# Reading a nanobody interface on 4-hydroxybenzoyl-CoA thioesterase

The target, a bacterial 4-hydroxybenzoyl-CoA thioesterase: MKIVHHANYVRYLELARVAWMDEHDRPYRAYVAEGLHFATIRVEVDYRRSAAFDDVLEIATWMEWVRGASLRMSYAIHREGEVLAVAATEHAMVDESGRPRRIPKDRRDALATRALSRRQGA

The starting nanobody: QVKLEESGGGLVQAGGSLRLSCAASGSTLNIRIMGWFRQAPGKEREFVADIGLKRNRTYYADSVKGRFTIYRDNYKNTVYLQMNSLKPEDTAVYYCNAYDKKTGKDYWGQGTQVTVSS

This is the structural model for those sequences.
């Protein structure tokens, strides 16, 4: 039996976030073109069940919150409807030199409407 | 090049309705998101609503949720903003915005004035 190592989920989270941005905001490269990057500052993974190599995984992805210079994404990793892991990542905006920057206001305002205020409030 | 033309602004009494239209023309093949921002005198421009043209996902600012509806023409790059139950605080210049995924650029219309009298 093959087991997916937990480091693989971190790579999948990055791909899921990039796909989420492409669907719901601007693609990540649009920020890069303006000299802006989302630096990962926190990764949380709660492993619940093992996955096998070659499993087809579905990753539910949503934005928890966005602030002036940072945002949090949440993830649920499924196999055929069964939750294998839940995760979250936090990202800060930086320029090419790694200096902190604010998320551009028009982008931040639009992103705030994508942030789901489920049980956790506004 | 993408060109955005807004229409439908005007003067209306509080509680009334208006429908804004934004038509995108030119090289529109890669327009992925269209939406509306507004700017009142002396204030920063703020997000109102947008719609993803692939799956028609819609998002609204809290201040307009339940009163405004964004929708698009199925066969054109035209979006509409139906504004109901208008309030004096909705008075602003409304700008259409479109995002082109190929160029990575945002395009902006010239703006249309909406004035809600009390």
């Amino acid at each position: 039996m093959k087991i997916v190592h937990h480091a693989n989920y971190v790579r999948y989270l990055e791909l899921a976030r990039v796909a989420w941005m492409d669907e719901h905001d601007r693609p990540y490269r649009a920020y890069v073109a303006e000299g802006l990057h989302f630096a990962t500052i926190r990764v949380e993974v709660d492993y619940r069940r093992s996955a096998a190599f070659d499993d087809v995984l579905e990753i539910a992805t949503w934005m928890e919150w966005v602030r002036g210079a940072s945002l949090r994404m949440s993830y649920a990793i499924h196999r055929e409807g069964e939750v294998l892991a839940v995760a979250a990542t936090e990202h800060a905006m930086v320029d090419e030199s790694g200096r902190p920057r604010r998320i551009p206001k028009d982008r931040r305002d639009a992103l705030a409407t994508r942030a789901l205020s489920r049980r956790q409030g506004a | 090049q993408v060109k955005l033309e807004e229409s439908g602004g005007g003067l209306v009494q509080a509680g009334g309705s208006l429908r804004l239209s934004c038509a995108a023309s030119g090289s529109t093949l890669n327009i992925r998101i269209m939406g509306w921002f507004r700017q009142a005198p002396g204030k920063e421009r703020e997000f109102v609503a947008d719609i993803g043209l692939k799956r028609n996902r819609t998002y609204y600012a809290d201040s307009v949720k339940g009163r405004f509806t964004i929708y698009r023409d199925n066969y054109k790059n035209t979006v509409y903003l139906q504004m109901n139950s208008l309030k004096p605080e909705d008075t602003a210049v409304y700008y259409c915005n479109a995002y082109d995924k190929k160029t990575g650029k945002d395009y902006w219309g010239q703006g249309t004035q909406v004035t809600v009298s009390s």

The site has two parts. One runs from target Glu23 to Ala30, through two helices and their connecting loop, and faces the nanobody's CDRs. The other is a helical stretch from target Lys105 to Arg114, met by the framework and CDR2. Numbering is sequential along each chain, with no antibody scheme.

All structures here are computed, and each binding verdict is a prediction from the modeled interface, not a measurement.

## CDR2 and CDR1 at His24, Asp25 and Arg114

The first mutant puts leucine in place of binder Tyr59, which hydrogen-bonds to target His24 and lies against Thr113 and Arg114. Predicted binding verdict: much worsened. No reliable pose emerges. Leucine has neither the hydroxyl nor the flat ring, so it probably cannot link the two parts of the site.

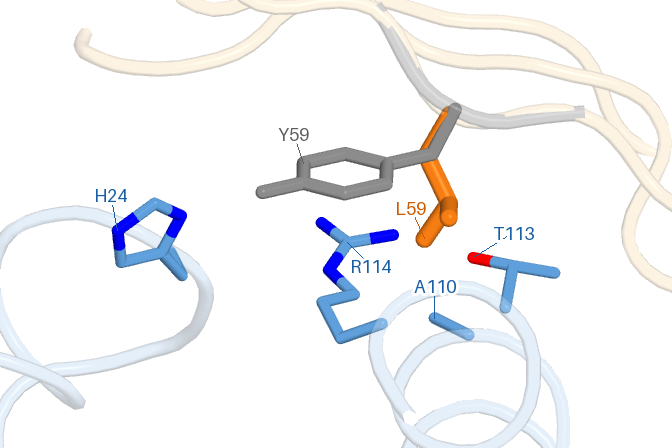
Leucine at binder position 59, overlaid on the earlier pose near His24, Thr113 and Arg114, with the old side chain gray, the new one orange and target residues blue. Dashes in these pictures mark polar contacts in a single prediction; a bond that most other predictions lack is treated as absent in the text.

Next comes tryptophan in place of Tyr59, together with glutamate in place of binder Tyr99, which rests on target Arg26, Pro27 and Ala30. This pair gives a far looser predicted binder than the starting design. The model cannot place it with confidence. Extra bulk at 59 or charge on a ring-packing surface could be responsible, but the two cannot be separated.

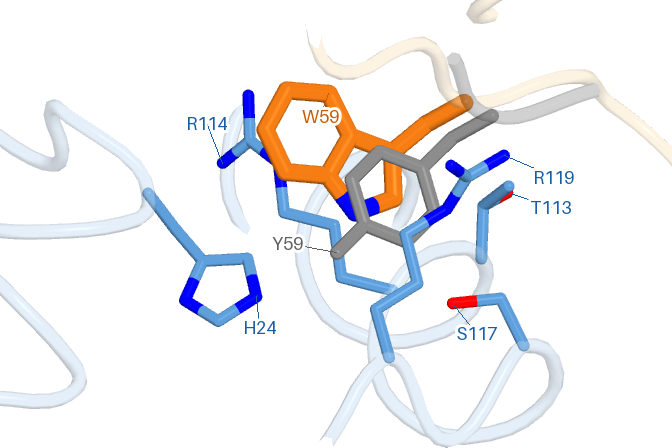
Tryptophan in place of Tyr59, near target His24, Thr113 and Arg114.

Binder Ile33, in CDR1, sits against target Asp25. With glutamate in its place, the nanobody is expected to hold the target far less firmly. The docking becomes uncertain, plausibly because the new carboxylate repels Asp25.

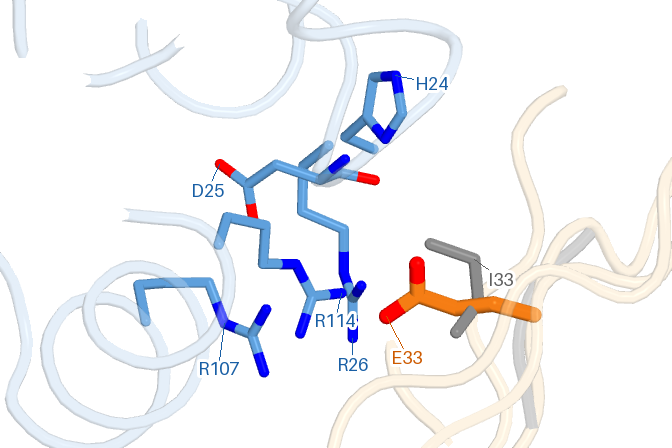
Glutamate in place of Ile33, overlaid on the earlier pose near target His24, Asp25 and Arg26.

Binder Asp50 forms a salt bridge with target Arg114. With glutamate in place of Asp50, predicted affinity drops sharply, and no dependable pose remains. The charge is the same, so the extra methylene may push the carboxylate past its partner or crowd its neighbors.

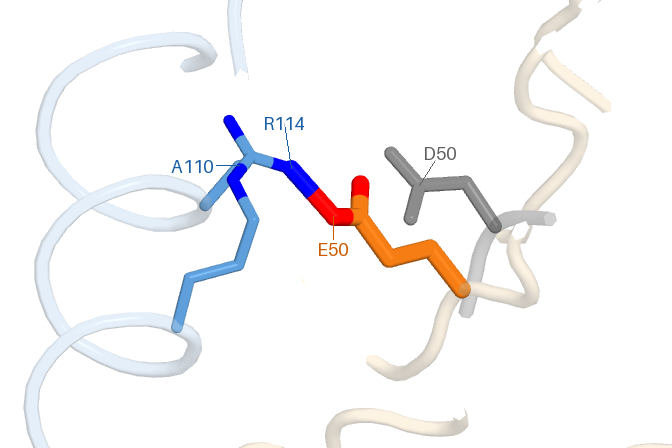
Glutamate in place of Asp50, near target Ala110 and Arg114.

Another mutant has phenylalanine in place of Ile33, the residue against target Asp25. Following this substitution, modeled binding is greatly reduced. Again there is no trustworthy complex to inspect, but a rigid ring may fit poorly beside this polar loop. The starting design remains the best so far.

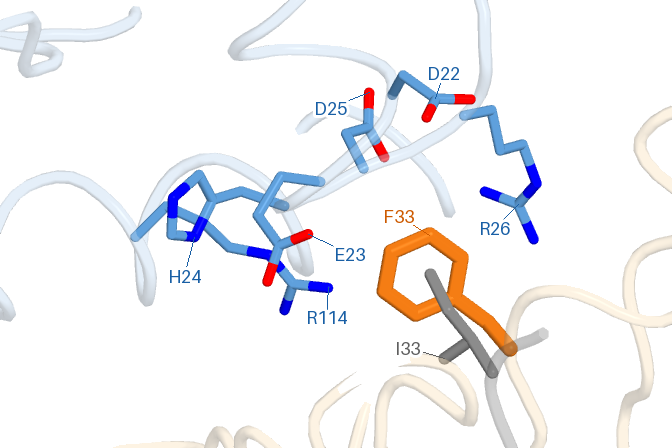
Phenylalanine in place of Ile33, near target Glu23, His24, Asp25 and Arg26.

## CDR3 along Arg26 to Ala30

Now take leucine in place of binder Gly104, which has no consistent contact with the target. Predicted verdict: greatly improved. Leu104 settles against target Arg29 and Ala30, although binder Ile33 loses its packing on Asp25. The likely gain comes from covering the alanine methyl and the arginine's hydrocarbon stem, which glycine cannot reach. This becomes the best design so far.

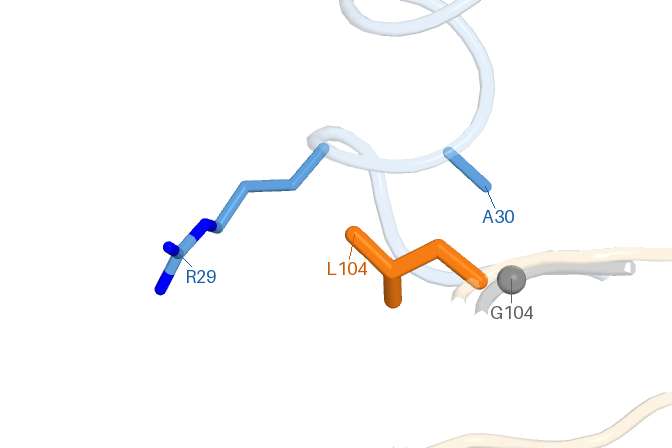
Leucine in place of Gly104, with target Arg29 and Ala30.

On that background, phenylalanine goes in place of binder Tyr99, the ring over target Arg26, Pro27 and Ala30. The result is a tighter predicted binder than the best design so far. The ring keeps the same partners, and binder Arg32 gains a hydrogen bond to the backbone of target Asp22. The hydroxyl seems unnecessary here, and removing it may save the cost of stripping away its water. Phe99 is carried forward with Leu104.

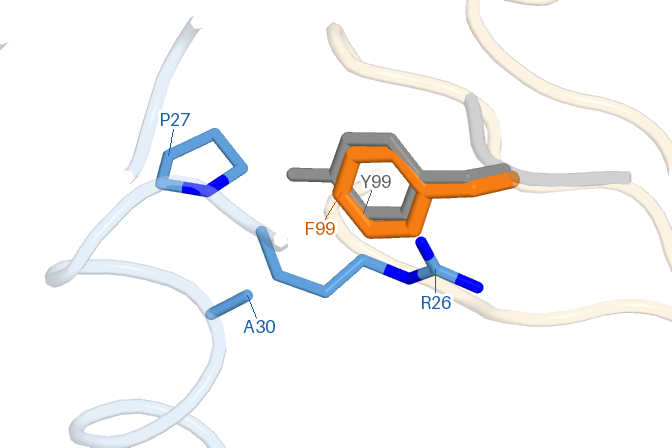
Phenylalanine in place of Tyr99, with target Arg26, Pro27 and Ala30.

## Polar contacts from Glu23 to Arg26

Serine in place of binder Tyr59 changes the residue spanning target His24, Thr113 and Arg114. With it, the nanobody is predicted to hold the target less firmly. Ser59 only grazes Thr113 and Arg114, and the His24 hydrogen bond is gone. A hydroxyl apparently needs the ring to carry it far enough.

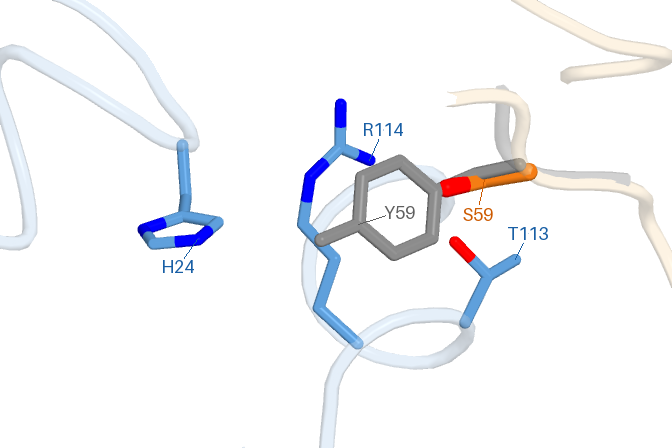
Serine in place of Tyr59, with target His24, Thr113 and Arg114.

Binder Asp106, in CDR3, forms a salt bridge with target Arg26 but also lies near the like-charged target Glu34. With glycine in its place, computed affinity falls steeply, and the model finds no convincing pose. Losing the bridge, perhaps along with some loop rigidity, seems to outweigh any relief from repulsion.

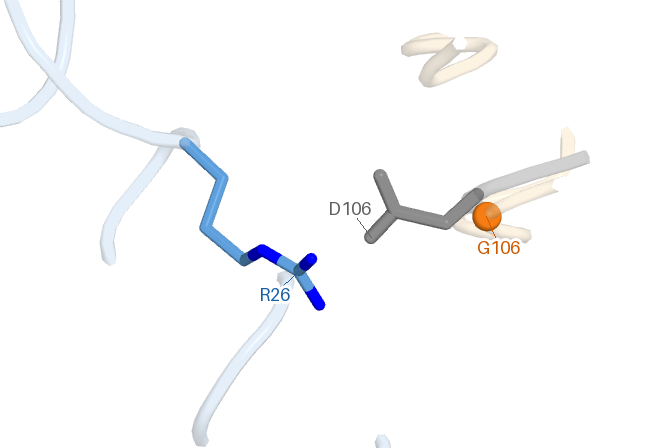
Glycine in place of binder Asp106, near target Arg26.

In the best design so far, binder Ile33 only brushes target Asp25 and Arg26. With lysine in its place, predicted binding is reduced. Lys33 packs against Asp25 and hydrogen-bonds to the backbone of Glu23, but its charge comes close to target Arg114. Binder Lys65 also ends up near target Arg118. These repulsions may outweigh the new contacts.

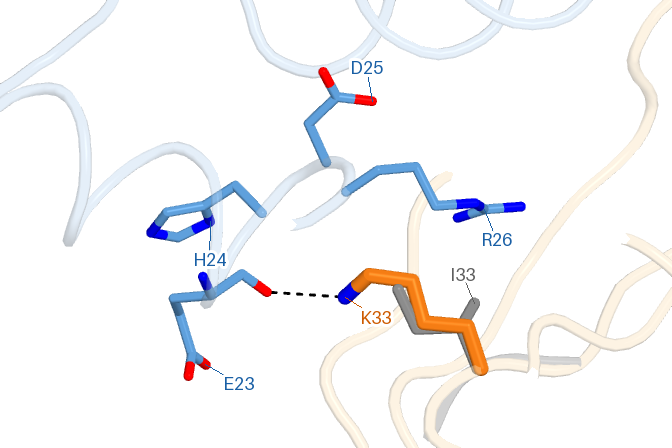
Lysine in place of Ile33, with target Glu23, His24, Asp25 and Arg26.

The next mutant has threonine in place of that same lightly engaged Ile33. Predicted verdict: about steady. Thr33 makes no lasting target contact, which suggests isoleucine contributes little in this background. Ile33 stays.

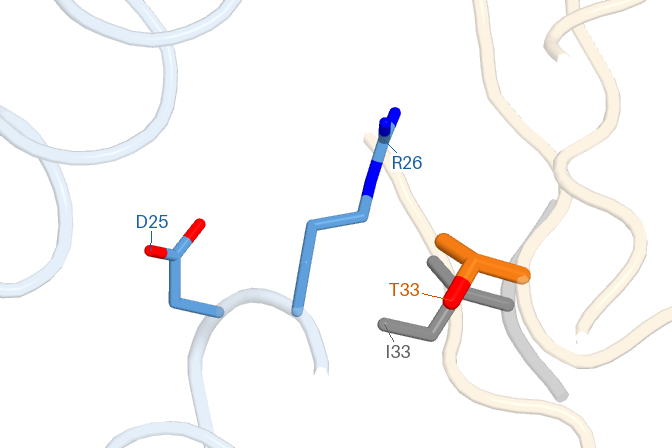
Threonine in place of Ile33, near target Asp25 and Arg26.

Two tyrosines now go in together. One replaces binder Arg57, which forms a salt bridge with target Glu23 and both hydrogen-bonds to and lies against His24. The other replaces binder Asp106, the partner of target Arg26. This mutant is a far looser predicted binder than the best design so far, with no credible pose. The glycine result suggests that losing Asp106 could be enough, so Tyr57 cannot be judged separately.

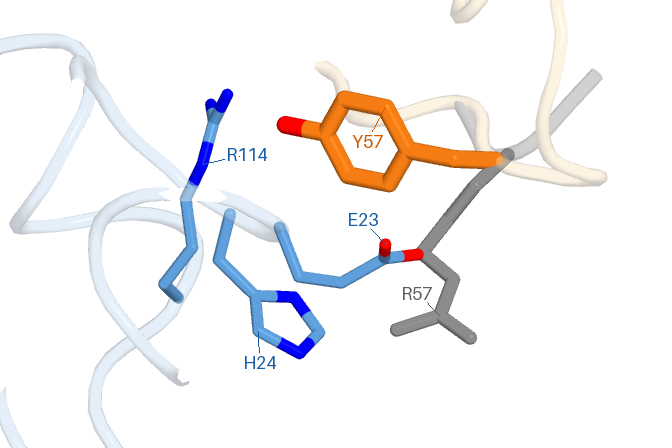
Tyrosine in place of Arg57, overlaid on the earlier pose near target Glu23, His24 and Arg114.

## The Glu23 edge and neighboring packing surfaces

Another pair puts leucine in place of binder Ile31, which has no stable target contact, and tyrosine in place of binder Arg55, which by now hardly reaches target Glu23. With both, the nanobody is expected to hold the target more firmly. Tyr55 lies against Glu23, Leu31 stays out of contact, and binder Ile33 regains its packing on Asp25. The ring may cover Glu23 better than a mobile arginine does, or Leu31 may adjust CDR1, but neither is tested alone. Both join the best design so far.

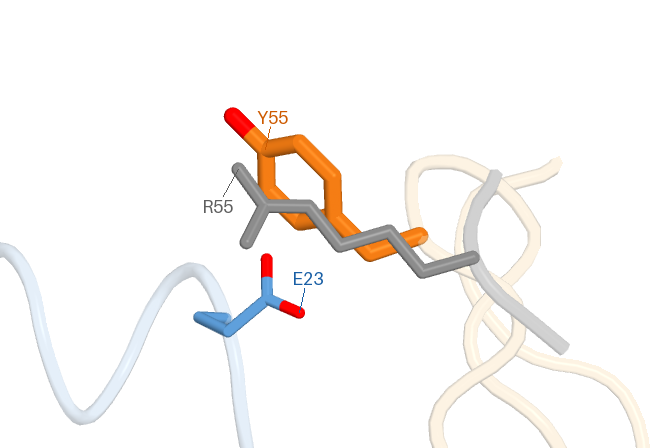
Tyrosine in place of Arg55, with target Glu23.

Tryptophan in place of binder Phe99 enlarges the ring on target Arg26, Pro27 and Ala30. Under this substitution, predicted affinity goes down. Trp99 keeps all those partners, but binder Leu104 loses contact with Ala30. The larger ring probably crowds its neighbor.

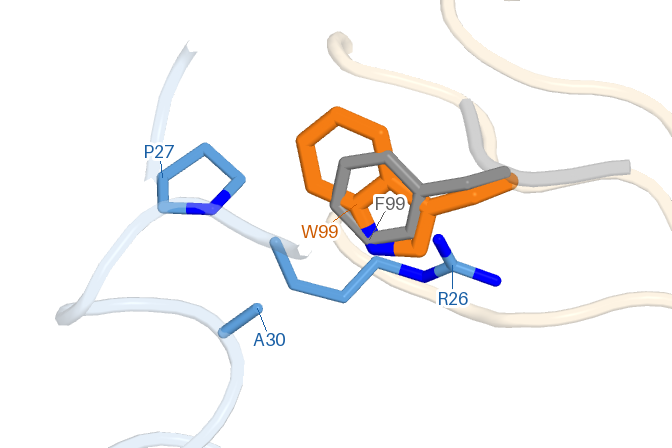
Tryptophan in place of Phe99, with target Arg26, Pro27 and Ala30.

Next is isoleucine in place of binder Arg57, which pairs with target Glu23 and leans on His24. Modeled binding is essentially unaltered. Ile57 simply packs against Glu23, so the salt bridge appears replaceable by nonpolar contact. Arg57 is retained.

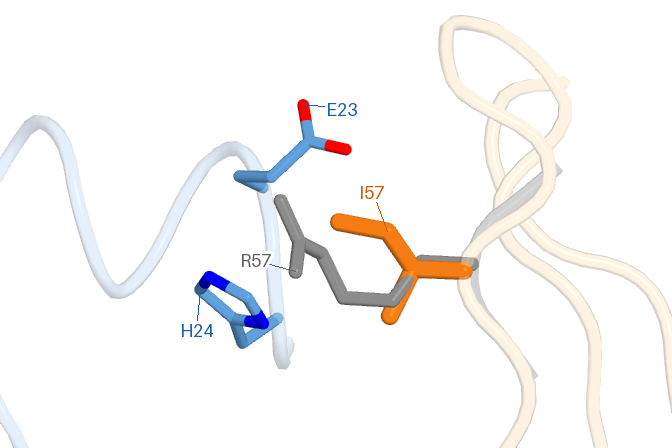
Isoleucine in place of Arg57, with target Glu23 and His24.

Then comes arginine in place of binder Ile33, which is back against target Asp25. Predicted verdict: roughly steady. Arg33 hydrogen-bonds to the backbone of Glu23 and rests on His24, while sitting near the positive target Arg26 and Arg114. Gains and repulsions may cancel, though the contacts don't explain why arginine fares better than lysine did on an earlier background. Ile33 is kept.

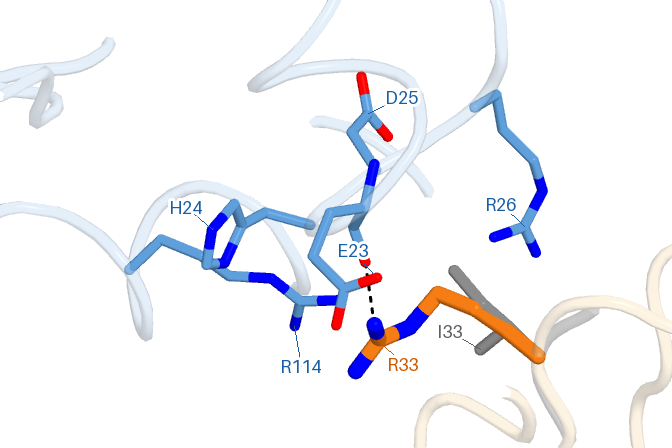
Arginine in place of Ile33, with target Glu23, His24, Asp25, Arg26 and Arg114.

Threonine in place of binder Tyr59 again changes the link between target His24, Thr113 and Arg114. It makes a looser predicted binder than the best design so far. Thr59 still packs against Thr113 and Arg114, and binder Glu44 gains a salt bridge with target Lys105, but the His24 hydrogen bond is missing. As with serine, short reach is the likely problem.

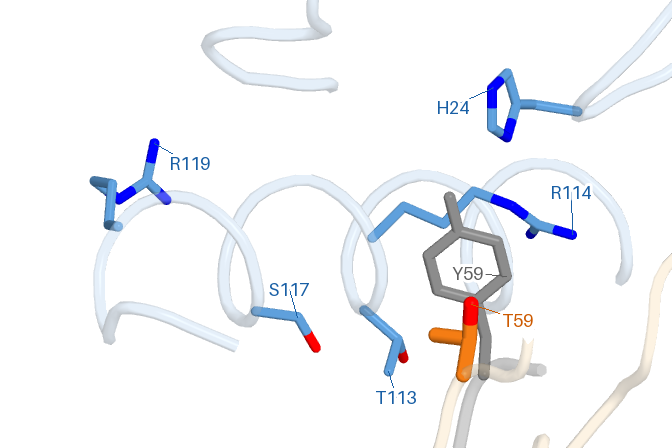
Threonine in place of Tyr59, with target His24, Thr113 and Arg114.

## What this surface asks of a binder

The best design overall carries Leu31, Tyr55, Phe99 and Leu104. It has a confidently modeled interface and is predicted to bind far better than the starting nanobody.

Its sequence: QVKLEESGGGLVQAGGSLRLSCAASGSTLNLRIMGWFRQAPGKEREFVADIGLKYNRTYYADSVKGRFTIYRDNYKNTVYLQMNSLKPEDTAVYYCNAFDKKTLKDYWGQGTQVTVSS

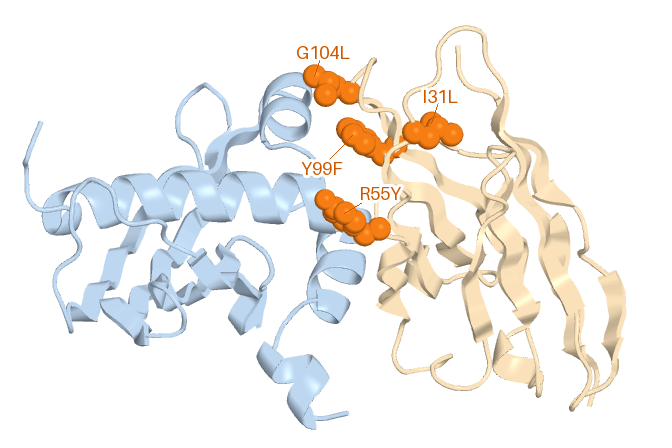
The final complex, with the target pale blue, the binder pale orange and side chains that differ from the start as orange spheres.

The predictions favor nonpolar side chains of moderate size over target Arg26 to Ala30: leucine at binder position 104, and phenylalanine rather than tyrosine or tryptophan at 99. They also favor keeping three polar anchors, binder Tyr59 at His24, Asp50 at Arg114 and Asp106 at Arg26, where reach appears to matter alongside chemistry.

Near target Glu23 there is more freedom. Binder position 57 accepts arginine or isoleucine, and Tyr55 is favored as a pair with Leu31. Position 33 tolerates isoleucine, threonine or arginine. Binder framework residues Phe37, Glu44, Arg45, Phe47 and Trp108 cover target Lys105 to Thr113 but are never varied, so their importance is untested.

The predictions argue against glutamate, phenylalanine or lysine at binder position 33, and against lengthening Asp50, shortening Tyr59 or giving up the binder's Asp106.